# Nanobody edits against a Zn-ribbon domain-containing OB-fold protein

Target, from Sphingomonas daechungensis: MGPEQQWREALGRGEFRLQRAIASGRVFFPPRVAEPGTGDRDWEWVSASGEGVVHSVTVVNPRPPEDAYAVVLVDLAEEVRVMSNVVGVAPNQIHIGMPVRATIRGRGTNAILLFEPA

Starting nanobody: QVQLVESGGGLVQAGASLRLSCAASGSLSSVLILGVGWYRQAPGKQRELVAAINSFGDKANYADSVKGRFTISRDRAKNMVYLQMNSLKPEDTAVYYCNFRFFGDGKVYESWGQGTQVTVSS

The predicted pose of the binder on its target:
Amino acid sequence: MGPEQQWREALGRGEFRLQRAIASGRVFFPPRVAEPGTGDRDWEWVSASGEGVVHSVTVVNPRPPEDAYAVVLVDLAEEVRVMSNVVGVAPNQIHIGMPVRATIRGRGTNAILLFEPA
Amino acid sequence: QVQLVESGGGLVQAGASLRLSCAASGSLSSVLILGVGWYRQAPGKQRELVAAINSFGDKANYADSVKGRFTISRDRAKNMVYLQMNSLKPEDTAVYYCNFRFFGDGKVYESWGQGTQVTVSS
């Protein structure tokens, strides 16, 4: 079972995990077999704090009748960047620098990582 | 970069059921999947939306002509989307296409499958 599937199974249990290279101590995301830049395959799963700040916002206009929504890049406290969505506010209320907190919607195979205002 | 393959079509009699599947593959780790849907196109007609699930997975929308008979679902872990089609009618005869919308490299993209034929005989 590869890192992507392991990550998704943990998410399905309500657990947001990140990888940390043992030698460098660097956290990385998305799930990979080896640390980016070094190729180090000696890493461990760690629990993510879930705390972050919006780095970028792109508003997407889906097909009617869906409401517009925002795609964000979130800089996590662990110094990794995650692409996701912010829920619980209108898209025009989302701004660069906004504090956000990870939330997991659903369980099992359809769990999804999202963010909400902190 | 993301490829979609539909399956599960066929020839059936009115009143029967079919389950369509759509498998997504390719460069999935670098994109955010925004939404998924099923469309259909009958000969001489425009492609029309049949069912869609929004990006958050909490809302499904259906064409009026299929409401109550068709159910869209997905399995995010397997990158699959399904269309359960019950109580099929001759009017449901069409090529069915799945559609994924993604965000990657700062842009929204769409992918379409090649389609699967559904034929419902009276």

The site spans target strands bearing Thr58, Val60, Tyr69, Val71, Met83 and Asn85, plus neighbouring loops. The binder initially covers the strands with its three variable loops, notably through Leu32 and Leu34 in CDR1, Phe56 in CDR2 and Phe103 in CDR3. Its framework meets target Thr109 and Asn110. Numbering is sequential along each chain and follows no antibody scheme.

All structures and outcomes here are computational predictions, untested by experiment. Each design is made from and compared with the baseline, the best design so far.

## Proline in place of Asn54, leucine in place of Phe103

Together these edits are predicted to be harmless, but are not kept. Phe103 packs against target Thr58, Val71 and Met83, whereas the smaller leucine finds no lasting partner. The binder shifts, and CDR2 position 54 exchanges target Glu66 for Tyr69. New contacts elsewhere may compensate.

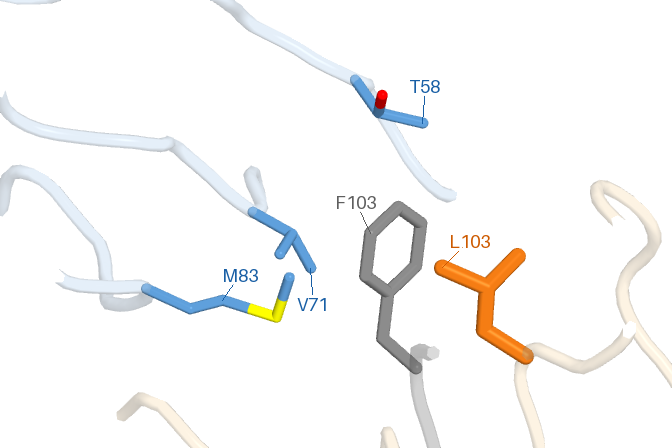
Leucine (orange) in place of Phe103 (gray), beside target Thr58, Val71 and Met83 (blue). Each close-up shows one of several predicted models, with close polar atoms joined by dashes; only those that persist from model to model count as bonds in the text.

## Phenylalanine in place of Leu32, threonine in place of Ile53

This design is inferior by the score. Leu32 rests against target Val71, Met83 and Ser84, but the edited binder cannot be placed reliably. Ile53 has no stable target contact and may instead support CDR2.

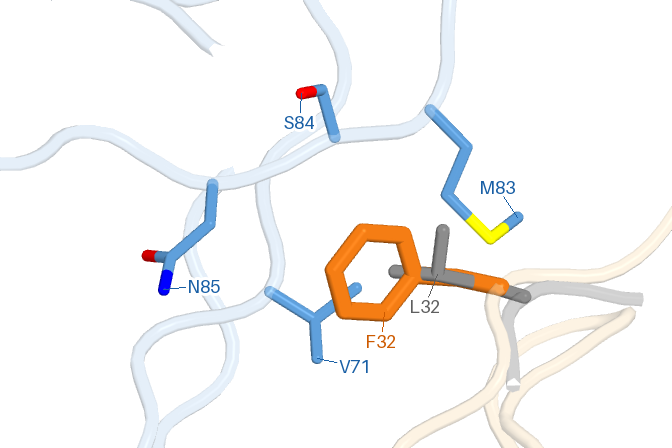
Phenylalanine in place of Leu32, near target Val71, Met83 and Ser84.

## Arginine in place of Leu32, aspartate in place of Gly57

The score is essentially level, and the baseline stands. Arg32 gives up target Val71, keeps Met83 and Ser84, and hydrogen-bonds to Asn85, plausibly trading nonpolar packing for a polar bond. In CDR2, Asp57 only grazes target Arg105.

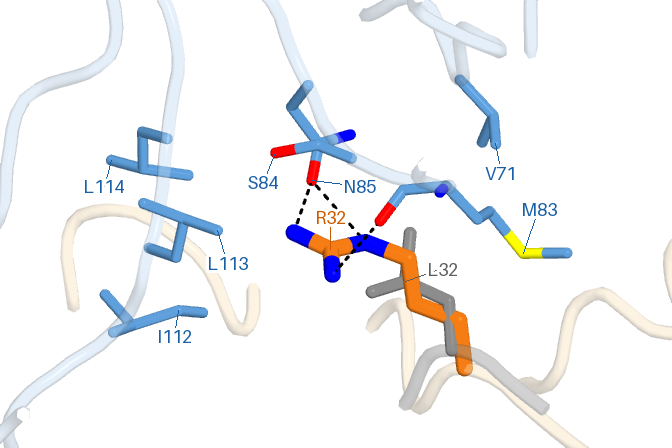
Arginine in place of Leu32, with target Met83, Ser84 and Asn85.

## Isoleucine in place of Leu34, tryptophan in place of Phe103

The modelled interface deteriorates sharply. The original residues cover target Tyr69 and the patch around Val71, and no dependable pose survives their replacement. Tryptophan may be too bulky, although its effect is not isolated.

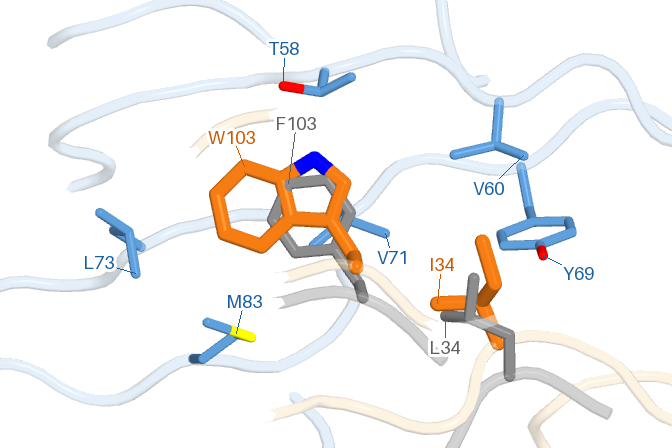
Isoleucine and tryptophan in place of Leu34 and Phe103, near target Tyr69 and Val71.

## Proline in place of Ser29, serine in place of Asn54

These edits are predicted to be harmful. In the baseline, CDR1 Ser29 brushes target Pro30 and Asn54 meets target Glu66. The new design's placement is uncertain, so contacts cannot explain the decline.

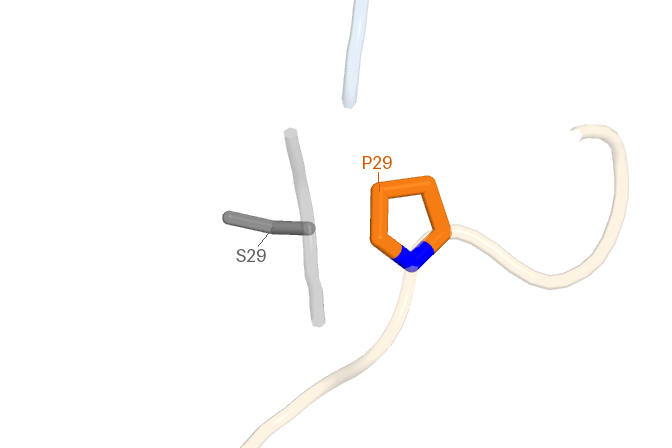
Proline in place of Ser29, overlaid on the baseline pose, with no target residue close by.

## Phenylalanine in place of Ser29, valine in place of Phe56

The modelled interface improves, and this design becomes the baseline. Phe29 reaches target Glu4 on a helix. Val56 keeps target Leu114 and adds Arg105 while releasing Tyr69, Asn85 and Val87. The smaller side chain may let CDR2 settle: Ser55 gains a hydrogen bond to target Asn85, and Lys59 a salt bridge to target Asp67.

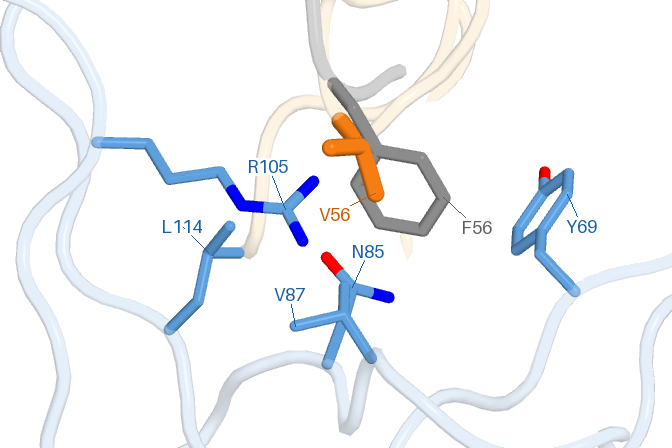
Valine in place of Phe56, among target Tyr69, Asn85, Arg105 and Leu114.

## Phenylalanine in place of Leu32, isoleucine in place of Leu34

The pair is predicted to be harmless and is not carried forward. Phe32 adds target Asn85 to leucine's contacts, and Ile34 retains target Tyr69. Losing the Ser55 hydrogen bond and a salt bridge from Asp58 to target Arg105 may offset the extra packing.

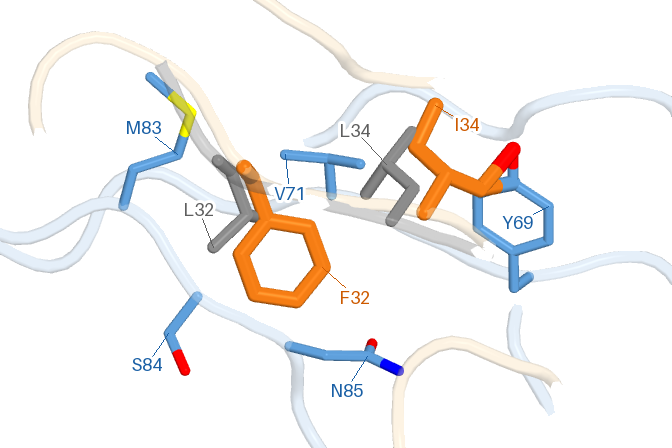
Phenylalanine and isoleucine in place of Leu32 and Leu34, beside target Tyr69, Met83 and Asn85.

## Asparagine in place of both Phe29 and Leu32

The result is far inferior by the score. Packing against target Glu4 and around Met83 dwindles to glancing contact, and framework Arg76 loses its backbone hydrogen bond to target Thr109. Short polar amides probably cover these surfaces poorly.

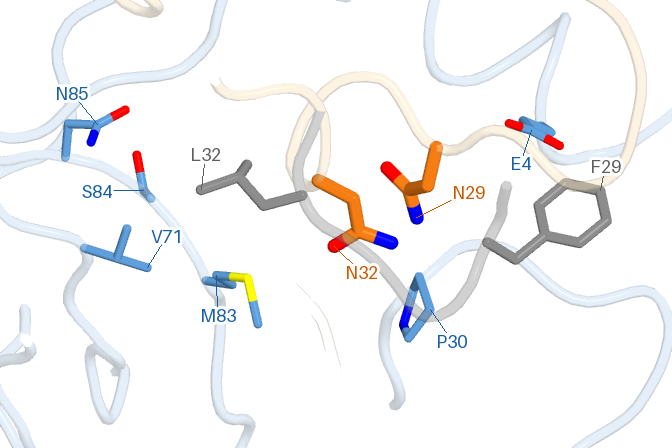
Asparagine in place of Phe29 and Leu32, near target Glu4, Pro30 and Met83.

## Alanine in place of Leu32, tyrosine in place of Val56

By the score this design is comparable, and the baseline stays. Ala32 leaves the target's Met83 patch and just brushes Ile112, while Tyr56 loses target Arg105 and Leu114. The binder sits differently, so this says little about tolerance in the original pose.

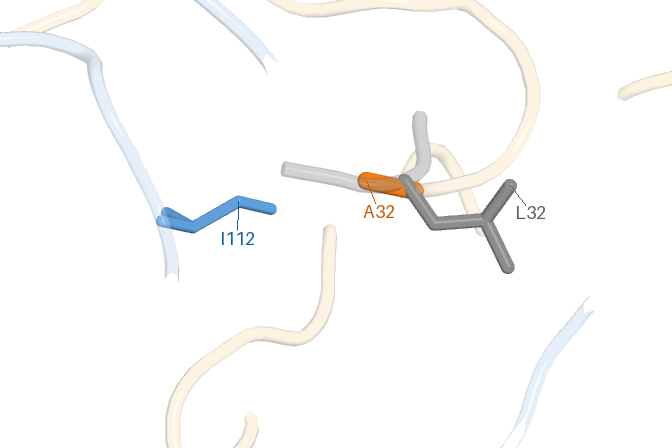
Alanine in place of Leu32, near target Ile112, with the old binder overlaid on the new pose.

## Leucine in place of Phe29, phenylalanine in place of Leu34

Here the modelled interface deteriorates. Leu29 still meets target Glu4, and Phe34 adds target Val60 to Tyr69. The contacts offer no clear cause, though a ring may be too large at position 34.

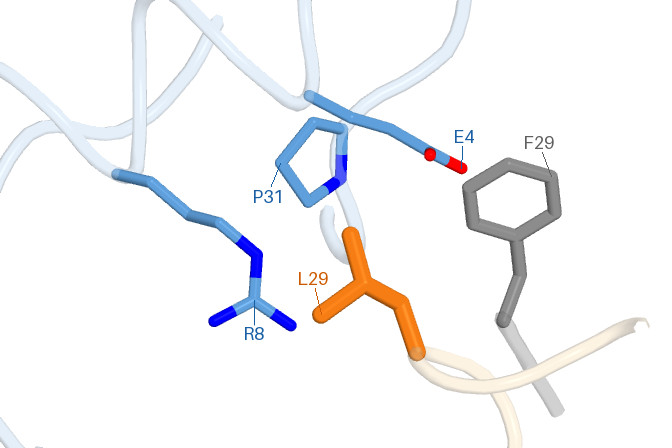
Leucine in place of Phe29, beside target Glu4, Arg8 and Pro31.

## Arginine in place of Leu32, leucine in place of Lys59

This combination is predicted to be very harmful, and no reliable pose emerges. Leucine cannot reproduce the salt bridge from Lys59 to target Asp67. Since Arg32 is tolerated in an earlier design, the missing lysine is a plausible cause, but the baselines differ.

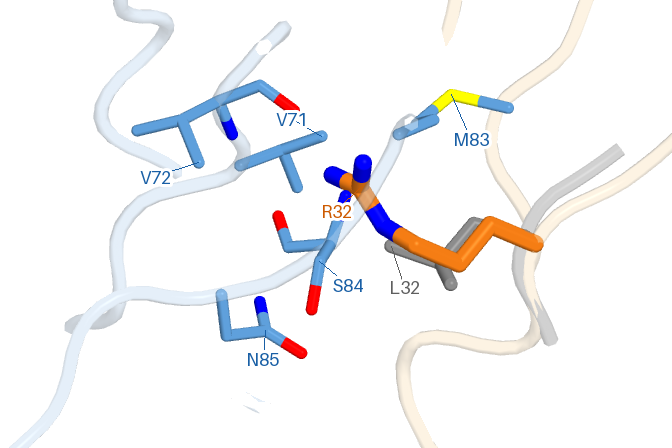
Arginine in place of Leu32, overlaid on the baseline pose near target Val71 and Met83.

## Asparagine in place of Ser30, arginine in place of Leu34

The design is markedly inferior by the score, with its position unresolved. Ser30 only skims target Met83, whereas Leu34 lies against target Tyr69, where a long, charged side chain may fit badly.

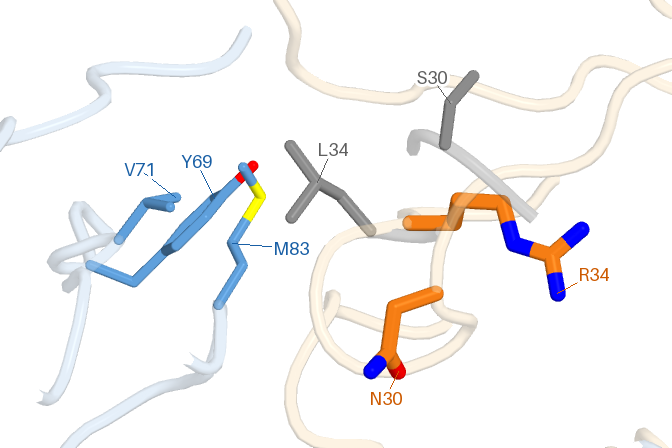
Asparagine and arginine in place of Ser30 and Leu34, near target Tyr69 and Met83.

## Valine in place of Leu34, serine in place of Gly35

The modelled interface improves greatly, and both edits enter the baseline. Val34 preserves contact with target Tyr69, while Ser35, like glycine, has no consistent partner. Val56 gains target Asn85. These modest changes hardly explain the gain; compact valine and a less flexible backbone may seat CDR1 better.

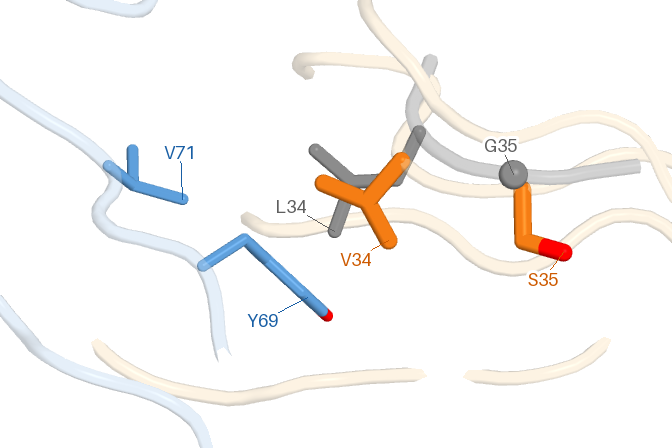
Valine and serine in place of Leu34 and Gly35, beside target Tyr69 and Val71.

## Isoleucine in place of both Val31 and Phe103

These edits are predicted to be strongly harmful, leaving no trustworthy pose. CDR1 Val31 scarcely reaches target Met83, but the baseline's Phe103 covers target Thr58, Val60 and Val71. Isoleucine may lack the breadth of that ring.

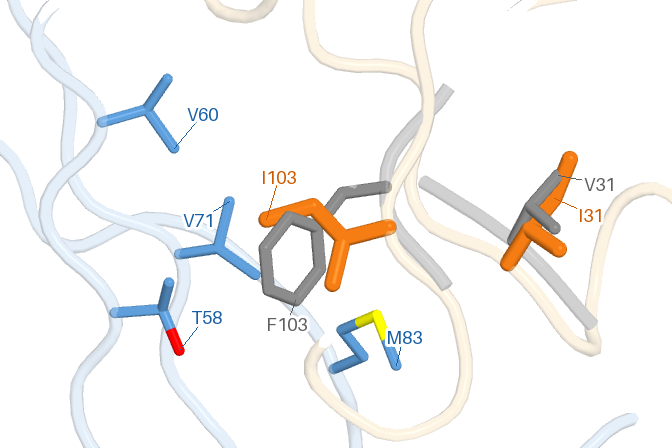
Isoleucine in place of Val31 and Phe103, near target Val60, Val71 and Met83.

## Asparagine in place of Phe103, arginine in place of Val108

The modelled interface deteriorates severely, and the binder's placement is uncertain. Both original CDR3 residues contact target Val60, a nonpolar surface that probably suits neither an amide nor a charge.

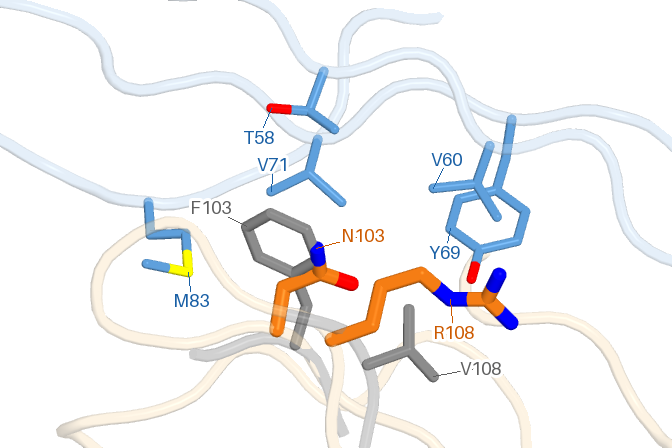
Asparagine and arginine in place of Phe103 and Val108, near target Thr58, Val60 and Val71.

## Arginine in place of Leu32, tryptophan in place of Phe103

By the score, this design is far inferior. It replaces two residues that share target Val71 and yields no credible pose. Both designs containing Trp103 fare badly, suggesting limited room without proving it.

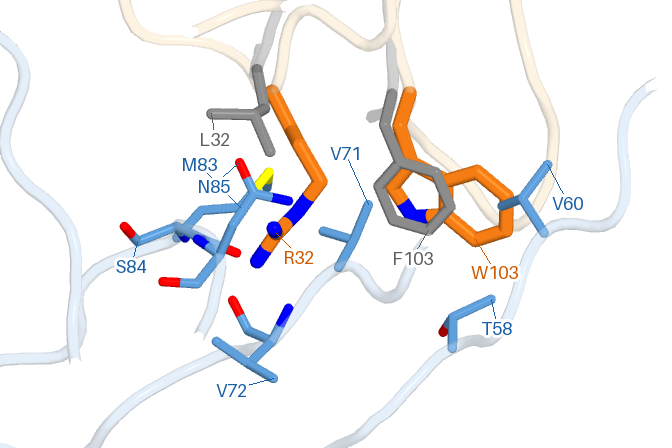
Arginine and tryptophan in place of Leu32 and Phe103, overlaid on the baseline pose near target Val71 and Met83.

## Alanine in place of Ser55, tryptophan in place of Arg101

The pair is predicted to be highly harmful. Alanine removes the hydrogen bond to target Asn85. In CDR3, tryptophan trades a salt bridge with target Glu66 for packing against Pro62 and Arg63. Val56 and Phe103 also lose contacts, which new hydrogen bonds elsewhere apparently cannot offset.

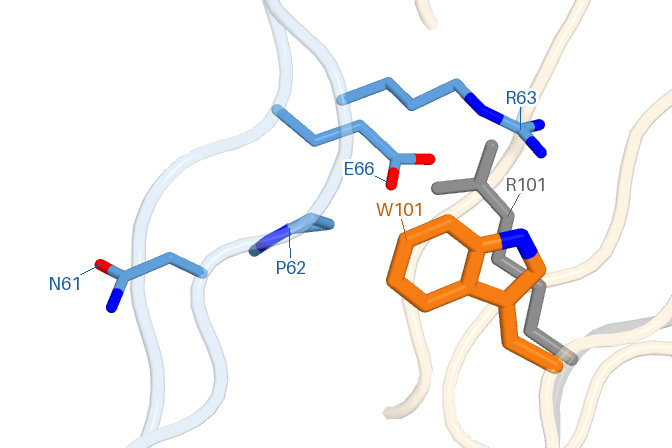
Tryptophan in place of Arg101, beside target Pro62, Arg63 and Glu66.

## Glutamine in place of Phe29, lysine in place of Arg101

This design is superior by the score and becomes the baseline. Where Phe29 lies against target Glu4, Trp7, Pro30 and Pro31, glutamine keeps Pro30 and hydrogen-bonds to Glu4, perhaps suiting its acidic group better. Lys101 loses arginine's salt bridge to target Glu66, but Ser35 now hydrogen-bonds to that residue.

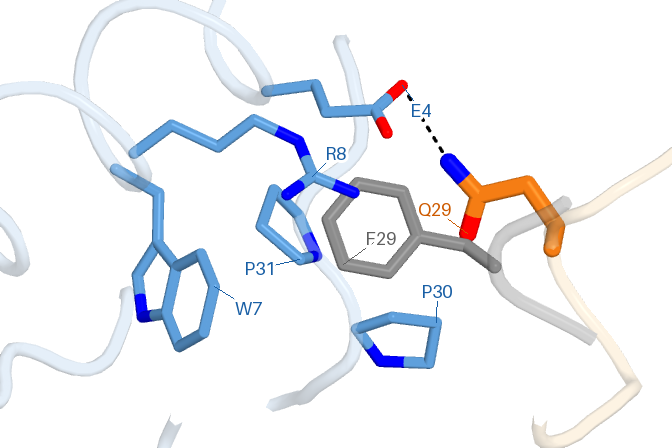
Glutamine in place of Phe29, with target Glu4, Trp7 and Pro30.

## Leucine in place of Val34, arginine in place of Lys101

With these reversions, the modelled interface deteriorates greatly. Leu34 touches target Val60 as well as Tyr69, but Val56 loses target Asn85. Arg101 lies beside the like-charged target Arg63 instead of pairing with Glu66. Crowding and repulsion may both contribute.

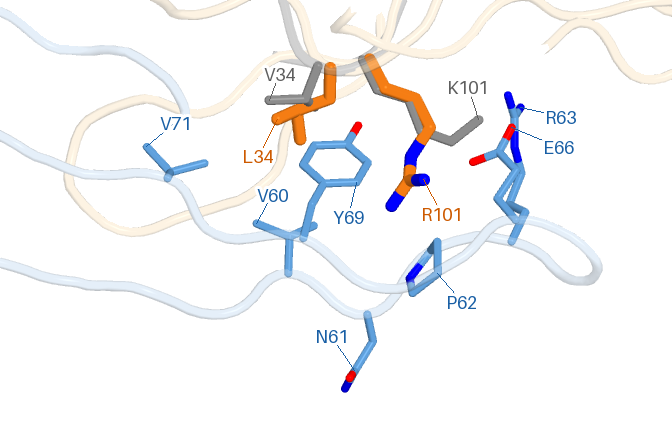
Leucine and arginine in place of Val34 and Lys101, near target Val60, Arg63 and Tyr69.

## The final design and what the predictions favor

The best design is far superior to the start by the score. It carries glutamine in place of Ser29, valine in place of Leu34, serine in place of Gly35, valine in place of Phe56 and lysine in place of Arg101.

Final nanobody: QVQLVESGGGLVQAGASLRLSCAASGSLQSVLIVSVGWYRQAPGKQRELVAAINSVGDKANYADSVKGRFTISRDRAKNMVYLQMNSLKPEDTAVYYCNFKFFGDGKVYESWGQGTQVTVSS

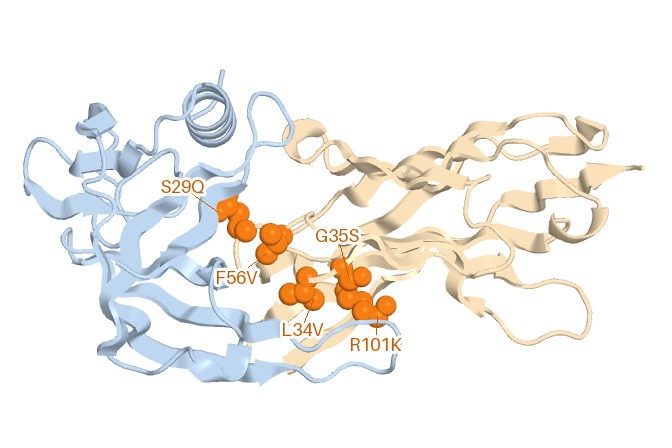
The final complex, with the target pale blue, the binder pale orange and altered side chains as orange spheres.

Because the edits come in pairs, preferences at single positions are inferences. The predictions favor a nonpolar centre: Leu32 against target Val71 and Met83, compact Val34 against target Tyr69, Val56 against target Val87 and Leu114, and Phe103 with Val108 over target Val60.

Around it they favor matched polar groups. Gln29, Ser35 and Ser55 hydrogen-bond to target Glu4, Glu66 and Asn85, respectively, while Asp58 and Lys59 form salt bridges with target Arg105 and Asp67. Framework residues 74 to 77, never edited, hold the target's Thr109–Asn110 loop largely through backbone hydrogen bonds.

Binder position 32 accepts other side chains only in some combinations. The predictions weigh against bulky or charged residues at position 34, losing the polar bonds of Ser55 or Lys59, and most replacements of Phe103. They favor side chains sized to fit the target's strands over larger ones that merely touch more of them.